Q: The target is a bacterial PadR family transcriptional regulator.

Target sequence: MEQELKKITREILLGFWKVHILHHASEGPVVGQWMLNELQQHGYRISPGTLYPLLNRMERHGWLRSEVDAGAGLRARKSYYLTDRGRDVLRFLRERVEELRNEINEEARG

Starting binder: DSDDDENKKMLIILLVLSALMNFIFFADDDDEEPSEEALEKFMKKELKLLEKVLKHFGISEKMIDVVLKLAKKLFKEYAKKYFQ

Backbone model:
Amino acid sequence: MEQELKKITREILLGFWKVHILHHASEGPVVGQWMLNELQQHGYRISPGTLYPLLNRMERHGWLRSEVDAGAGLRARKSYYLTDRGRDVLRFLRERVEELRNEINEEARG
Amino acid sequence: DSDDDENKKMLIILLVLSALMNFIFFADDDDEEPSEEALEKFMKKELKLLEKVLKHFGISEKMIDVVLKLAKKLFKEYAKKYFQ
């Protein structure tokens, strides 16, 4: 039970982190270090070893694209930009949140 | 009371949103497009996971049934492009 709950919690967090990444990418380019700090400020304990592979996978899915910024020093910084495909995914999610809210509110009363 | 009910509604929305995101991420795999059977299996797994979490947080059986039906509908709406 406890081990199963721990695995379930991790799956939930992974989904939420993907949504968070898409949301911030819709507002402007996302640098991995900035996203790590942002998520940690919201109380999520995400490691660089989890975040950076996730960003790479989202790029492989065509949701993000990256550019290497060599101007900030020898550690190349990647900036992640939302693609048209990523924007379509985010739009789908946003539309479904409103549908969910309405249905749940209706059932909570009845 | 009222704030607790609003917190439970927010929790439900976030859990379904997370499950939907994980399903979309699985469906959009660029290495290998999943088969209809694989999508159905993944959907069933996500629905079972969602049910277990909702029970853990004390959500009523009636509301759990509503939420699972809604989540299944949303999974199928997204998967529609793979079956057309």

All structures and binding effects discussed here are computed, not measured.

For the first round, imagine the binder with only F25G, in helix 1. How does its affinity compare?

A: It is predicted to be lower. The binder's F25 ring nestles among the target's K18, R57, M58, H61 and W63, whereas glycine only grazes H61 and W63. Removing the ring probably leaves that pocket unfilled, so F25 stays.

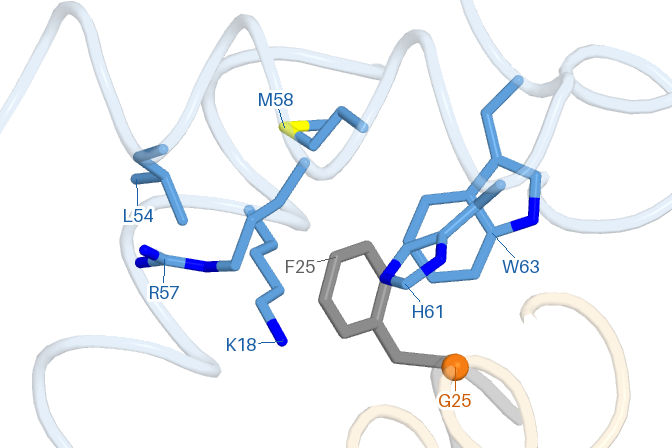
F25G, with the old side chain in gray, the new residue in orange, and target residues including K18, H61 and W63 in blue. Throughout, dashed lines are the polar contacts of just the one model drawn; the text counts only contacts that most of the models share.

Q: Does S18D, also in helix 1, help, hurt or make no difference?

A: It is predicted to hurt badly. Serine lies against the target's I12 and G15 and hydrogen-bonds to the I12 backbone. The aspartate variant cannot be placed reliably on the target, so its contacts are unknown, but burying a charge in this snug spot is plausibly costly.

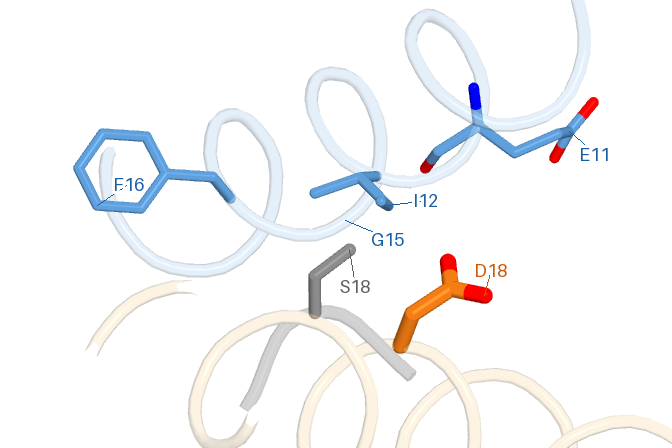
S18D beside the target's E11, I12, G15 and F16.

Q: Would D28T, at the end of helix 1, compromise the binder's hold?

A: Unlikely; the modelled hold stays about the same. Aspartate hydrogen-bonds to the target's W63 and forms a salt bridge with R85. Threonine instead hydrogen-bonds to the target's H61, apparently an even trade. Only improvements carry forward, so D28 remains.

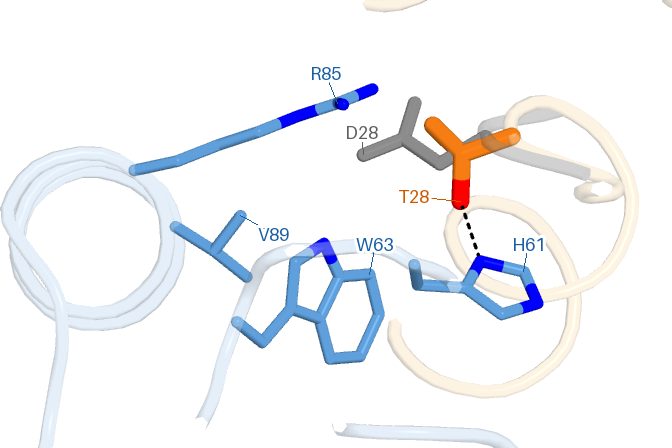
D28T with the target's H61, W63, R85 and V89.

Q: Might D31V, in the following loop, bind more poorly?

A: No; similar binding is expected. Valine gives up a salt bridge to the target's R60 and finds no lasting partner, which suggests that this bridge contributes little.

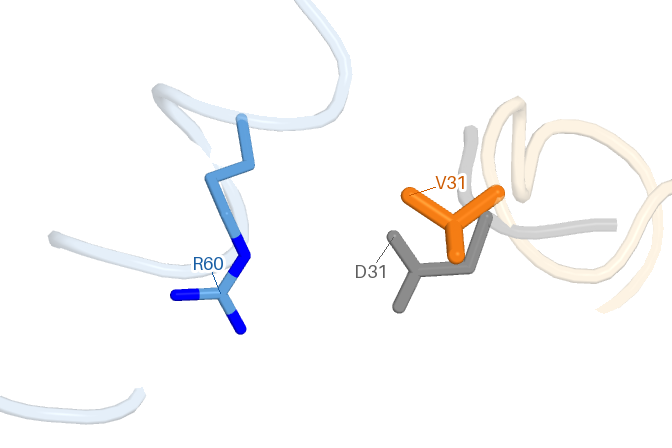
D31V and the target's R60.

Q: True or false: the neighboring substitution D30P changes binding very little.

A: False; predicted binding improves. Aspartate touches the target's R60 and H61, pairing with the arginine's charge, while proline keeps just the H61 contact. The contacts alone don't explain the gain, though proline may stiffen the loop in a useful shape. D30P joins the best design so far.

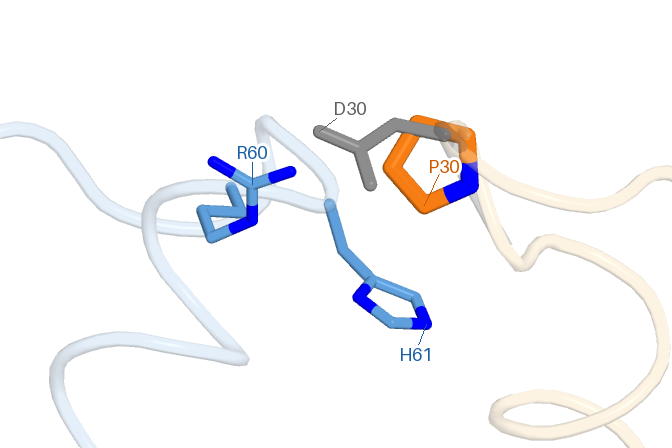
D30P beside the target's R60 and H61.

Q: Imagine adding M10L, in helix 1, to that design. What happens to affinity?

A: The computed affinity is roughly unchanged. Neither methionine nor leucine makes sustained contact with the target, and M10 stays.

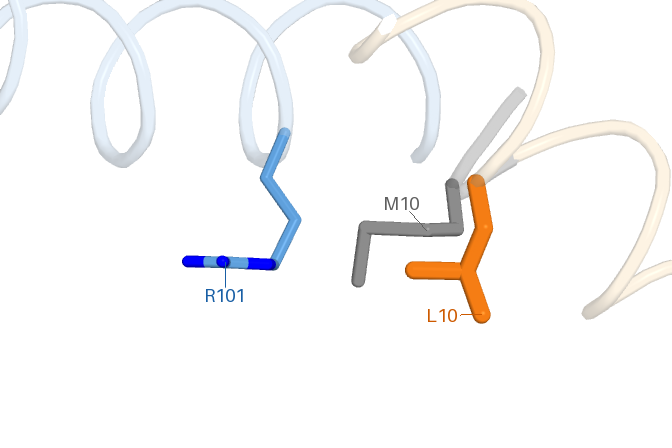
M10L and the target's R101.

Q: How would you rate K9E, in the same helix?

A: Neutral, by prediction. Lysine rests against the target's I104 and hydrogen-bonds to N105. Glutamate keeps the I104 contact and exchanges the hydrogen bond for a salt bridge to the target's R101, which may compensate.

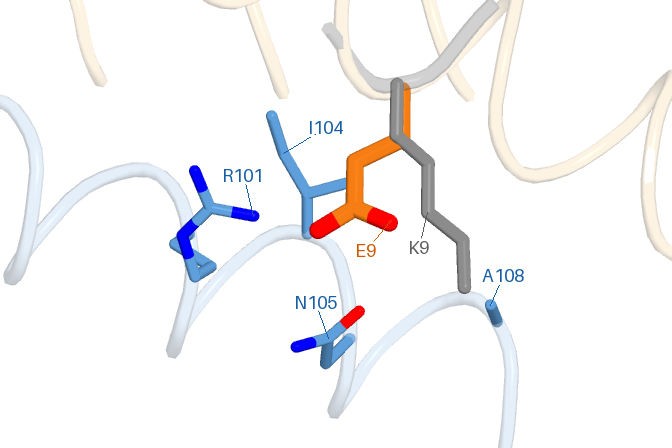
K9E with the target's R101, I104, N105 and A108.

Q: Back in the loop, would P30T loosen the binder's hold?

A: Yes, a weaker hold is predicted. Proline leans on the target's H61, while threonine instead hydrogen-bonds to the R60 backbone. Both aspartate and threonine offer polar contacts yet trail proline, suggesting that loop shape matters more here. P30 is kept.

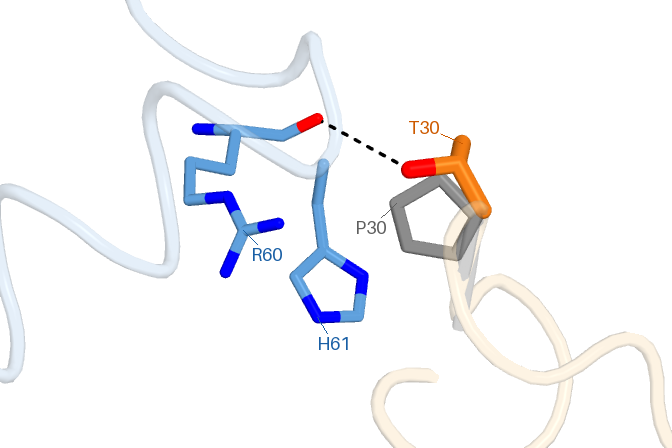
P30T beside the target's R60 and H61.

Q: Might K52R, in helix 2, weaken binding?

A: No; binding is predicted to be similar. Arginine preserves the positive charge and the salt bridge to the target's E4. Losing lysine's contact with the target's I8 seems to cost little.

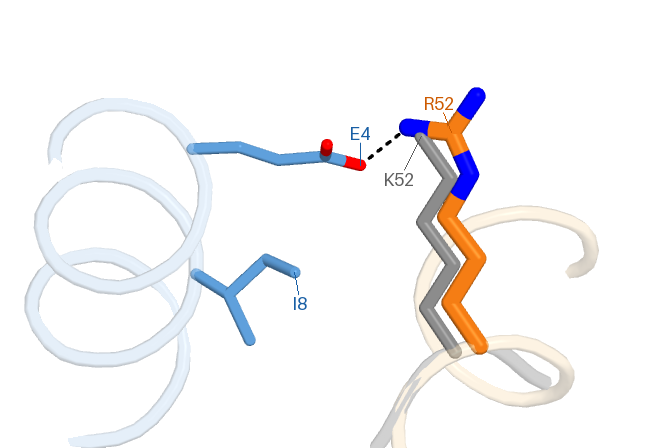
K52R with the target's E4 and I8.

Q: True or false: F25Q, in helix 1, makes little difference to the best design so far.

A: False; modelled binding deteriorates. Glutamine still reaches the target's H61 and W63 and hydrogen-bonds to K18, but lacks the ring's contacts with R57 and M58. The binder's N22 also loses its hydrogen bonds to the target's K18 and G15 backbone. Together with the glycine round, this suggests that the pocket prefers a bulky, nonpolar occupant.

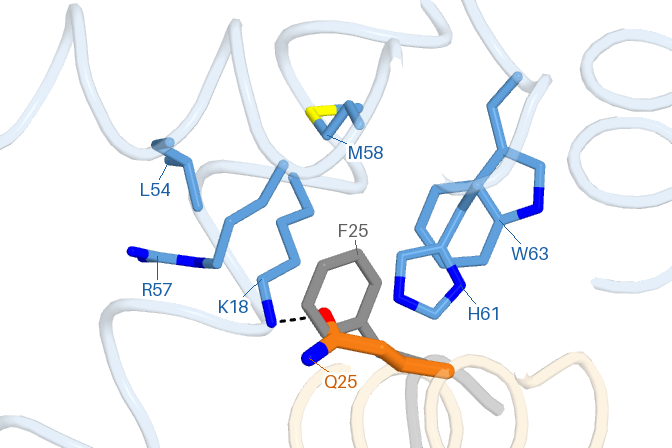
F25Q among the target's K18, R57, M58, H61 and W63.

Q: Suppose the only substitution is L15M, in helix 1. How does affinity compare?

A: Comparable affinity is expected. Leucine touches the target's I12, and the longer, similarly hydrophobic methionine also reaches F16. Elsewhere, the binder's K73 loses its salt bridge to the target's E99. L15 stays.

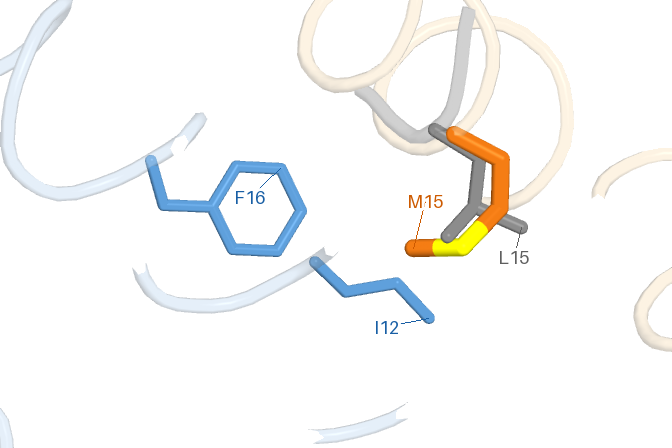
L15M beside the target's I12 and F16.

Q: Is V66I, in helix 3, helpful, harmful or neutral?

A: It is computed to be neutral. Both branched side chains sit against the target's E107, and isoleucine's extra carbon finds no new partner.

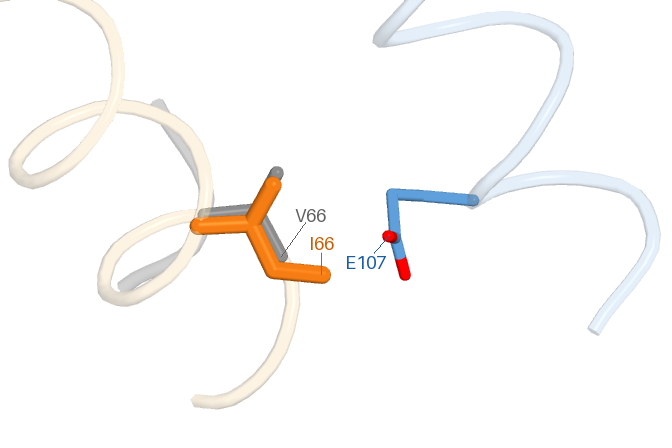
V66I and the target's E107.

Q: Would E77L, farther along helix 3, compromise the hold?

A: Unlikely; the predicted hold is about the same. Glutamate forms a salt bridge with the target's R96 but sits near the negatively charged E99. Leucine removes both attraction and repulsion and settles against the target's F92 and R96, while the binder's K73 loses its bridge to E99. These effects may cancel, and E77 remains.

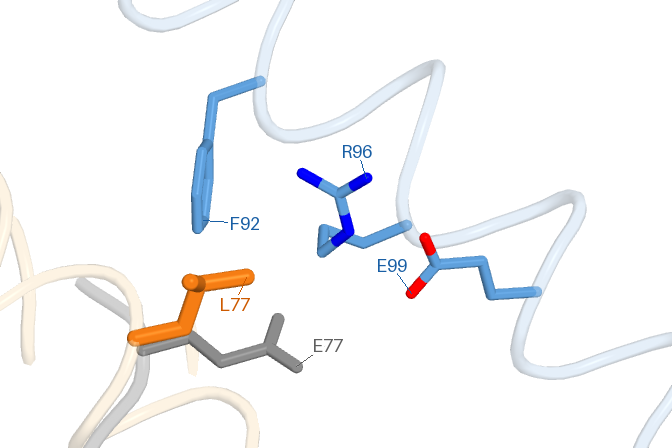
E77L with the target's F92, R96 and E99.

Q: Might L74F, in the same helix, bind more poorly?

A: No; it is expected to bind better. In the best design so far, leucine contacts only the target's R96, whereas phenylalanine spans R96, E99 and L100. The broad ring probably covers L100 and the hydrocarbon stems of its charged neighbors more fully. The binder's I13 also gains contact with the target's I104. L74F is carried forward alongside D30P.

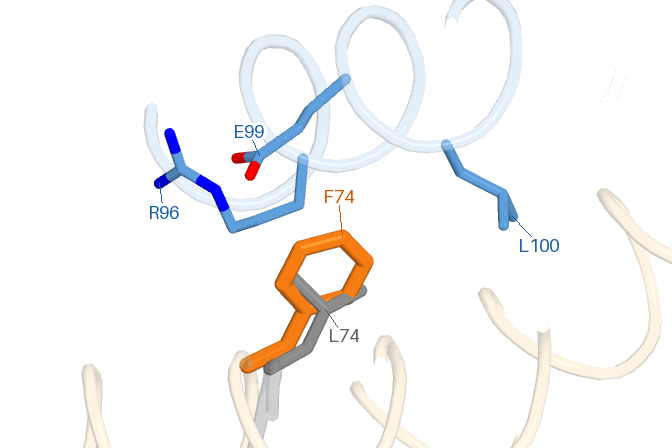
L74F beside the target's R96, E99 and L100.

Q: True or false: following that with F74R changes binding very little.

A: False; predicted binding worsens. Arginine forms salt bridges with the target's E99 and E103, but gives up the ring's contact with L100 and brings a positive charge close to R96. The bridges apparently cannot repay the repulsion and lost nonpolar contact, so F74 stays.

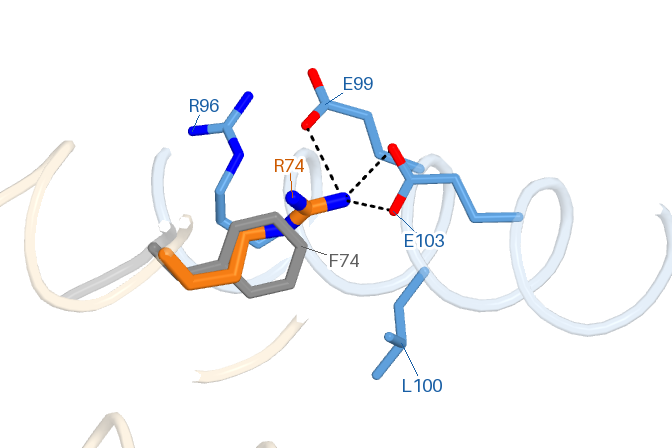
F74R among the target's R96, E99, L100 and E103.

Q: Picture the best design so far with H56Y, in helix 2. Where does its affinity stand?

A: About level, in the predictions. Neither ring engages the target consistently, so H56 is retained.

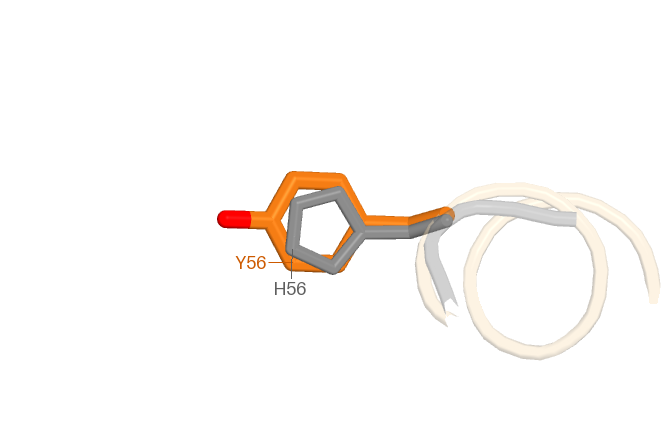
H56Y, with no target residue near enough to draw.

Q: How do you rate S18M, in helix 1?

A: It is predicted to hurt. Methionine touches the target's I12, G15 and F16, just as serine does in this design, but has no hydroxyl to hydrogen-bond to the I12 backbone. Its bulk may also crowd the site. Taken with S18D, this points to a need for a small, uncharged hydrogen-bond donor.

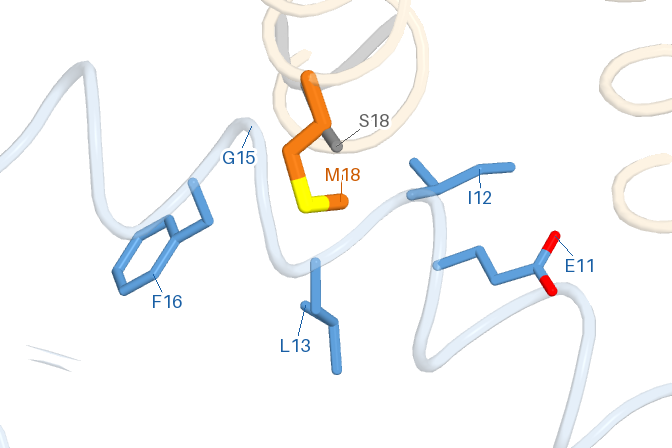
S18M beside target residues including I12, G15 and F16.

Q: Which design is best overall?

A: The one carrying D30P/L74F, which is predicted to bind far better than the starting binder.

Final sequence: DSDDDENKKMLIILLVLSALMNFIFFADDPDEEPSEEALEKFMKKELKLLEKVLKHFGISEKMIDVVLKLAKKFFKEYAKKYFQ

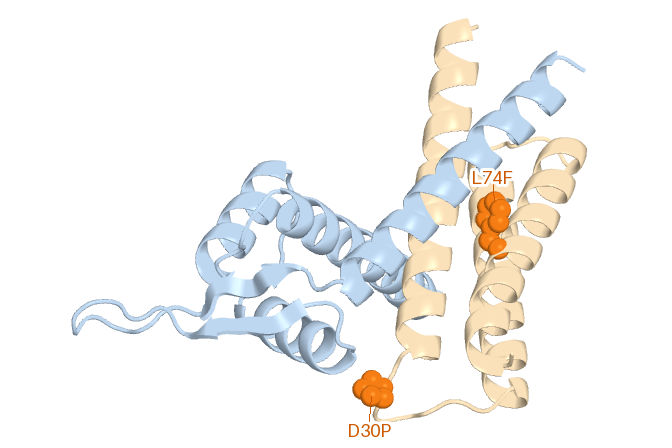
The whole final complex, with the target in pale blue, the binder in pale orange and the side chains from D30P/L74F as orange spheres.

Q: What does this target want from a binder?

A: The predictions favor a largely hydrophobic helix 1, with the binder's I13, L17, L20, M21 and I24 covering a target surface that includes V19, W63, F92, L93 and V97. That reading rests on contacts alone, since those positions go unvaried.

The substitutions point to a small hydrogen-bond donor, serine, at binder position 18, against the target's I12 backbone. They favor phenylalanine at 25, in the target pocket around M58 and W63, and again at 74, across the target's R96, E99 and L100. In the loop, rigid proline does best of the residues tried at 30.

The predictions argue against negative charge or bulk at binder position 18, glycine or glutamine at 25, aspartate or threonine at 30, and arginine at 74. Positions 9, 10, 15, 28, 31, 52, 56, 66 and 77 tolerate the substitutions tried, without clear gain. Overall, the predictions favor close fit and nonpolar coverage over additional salt bridges.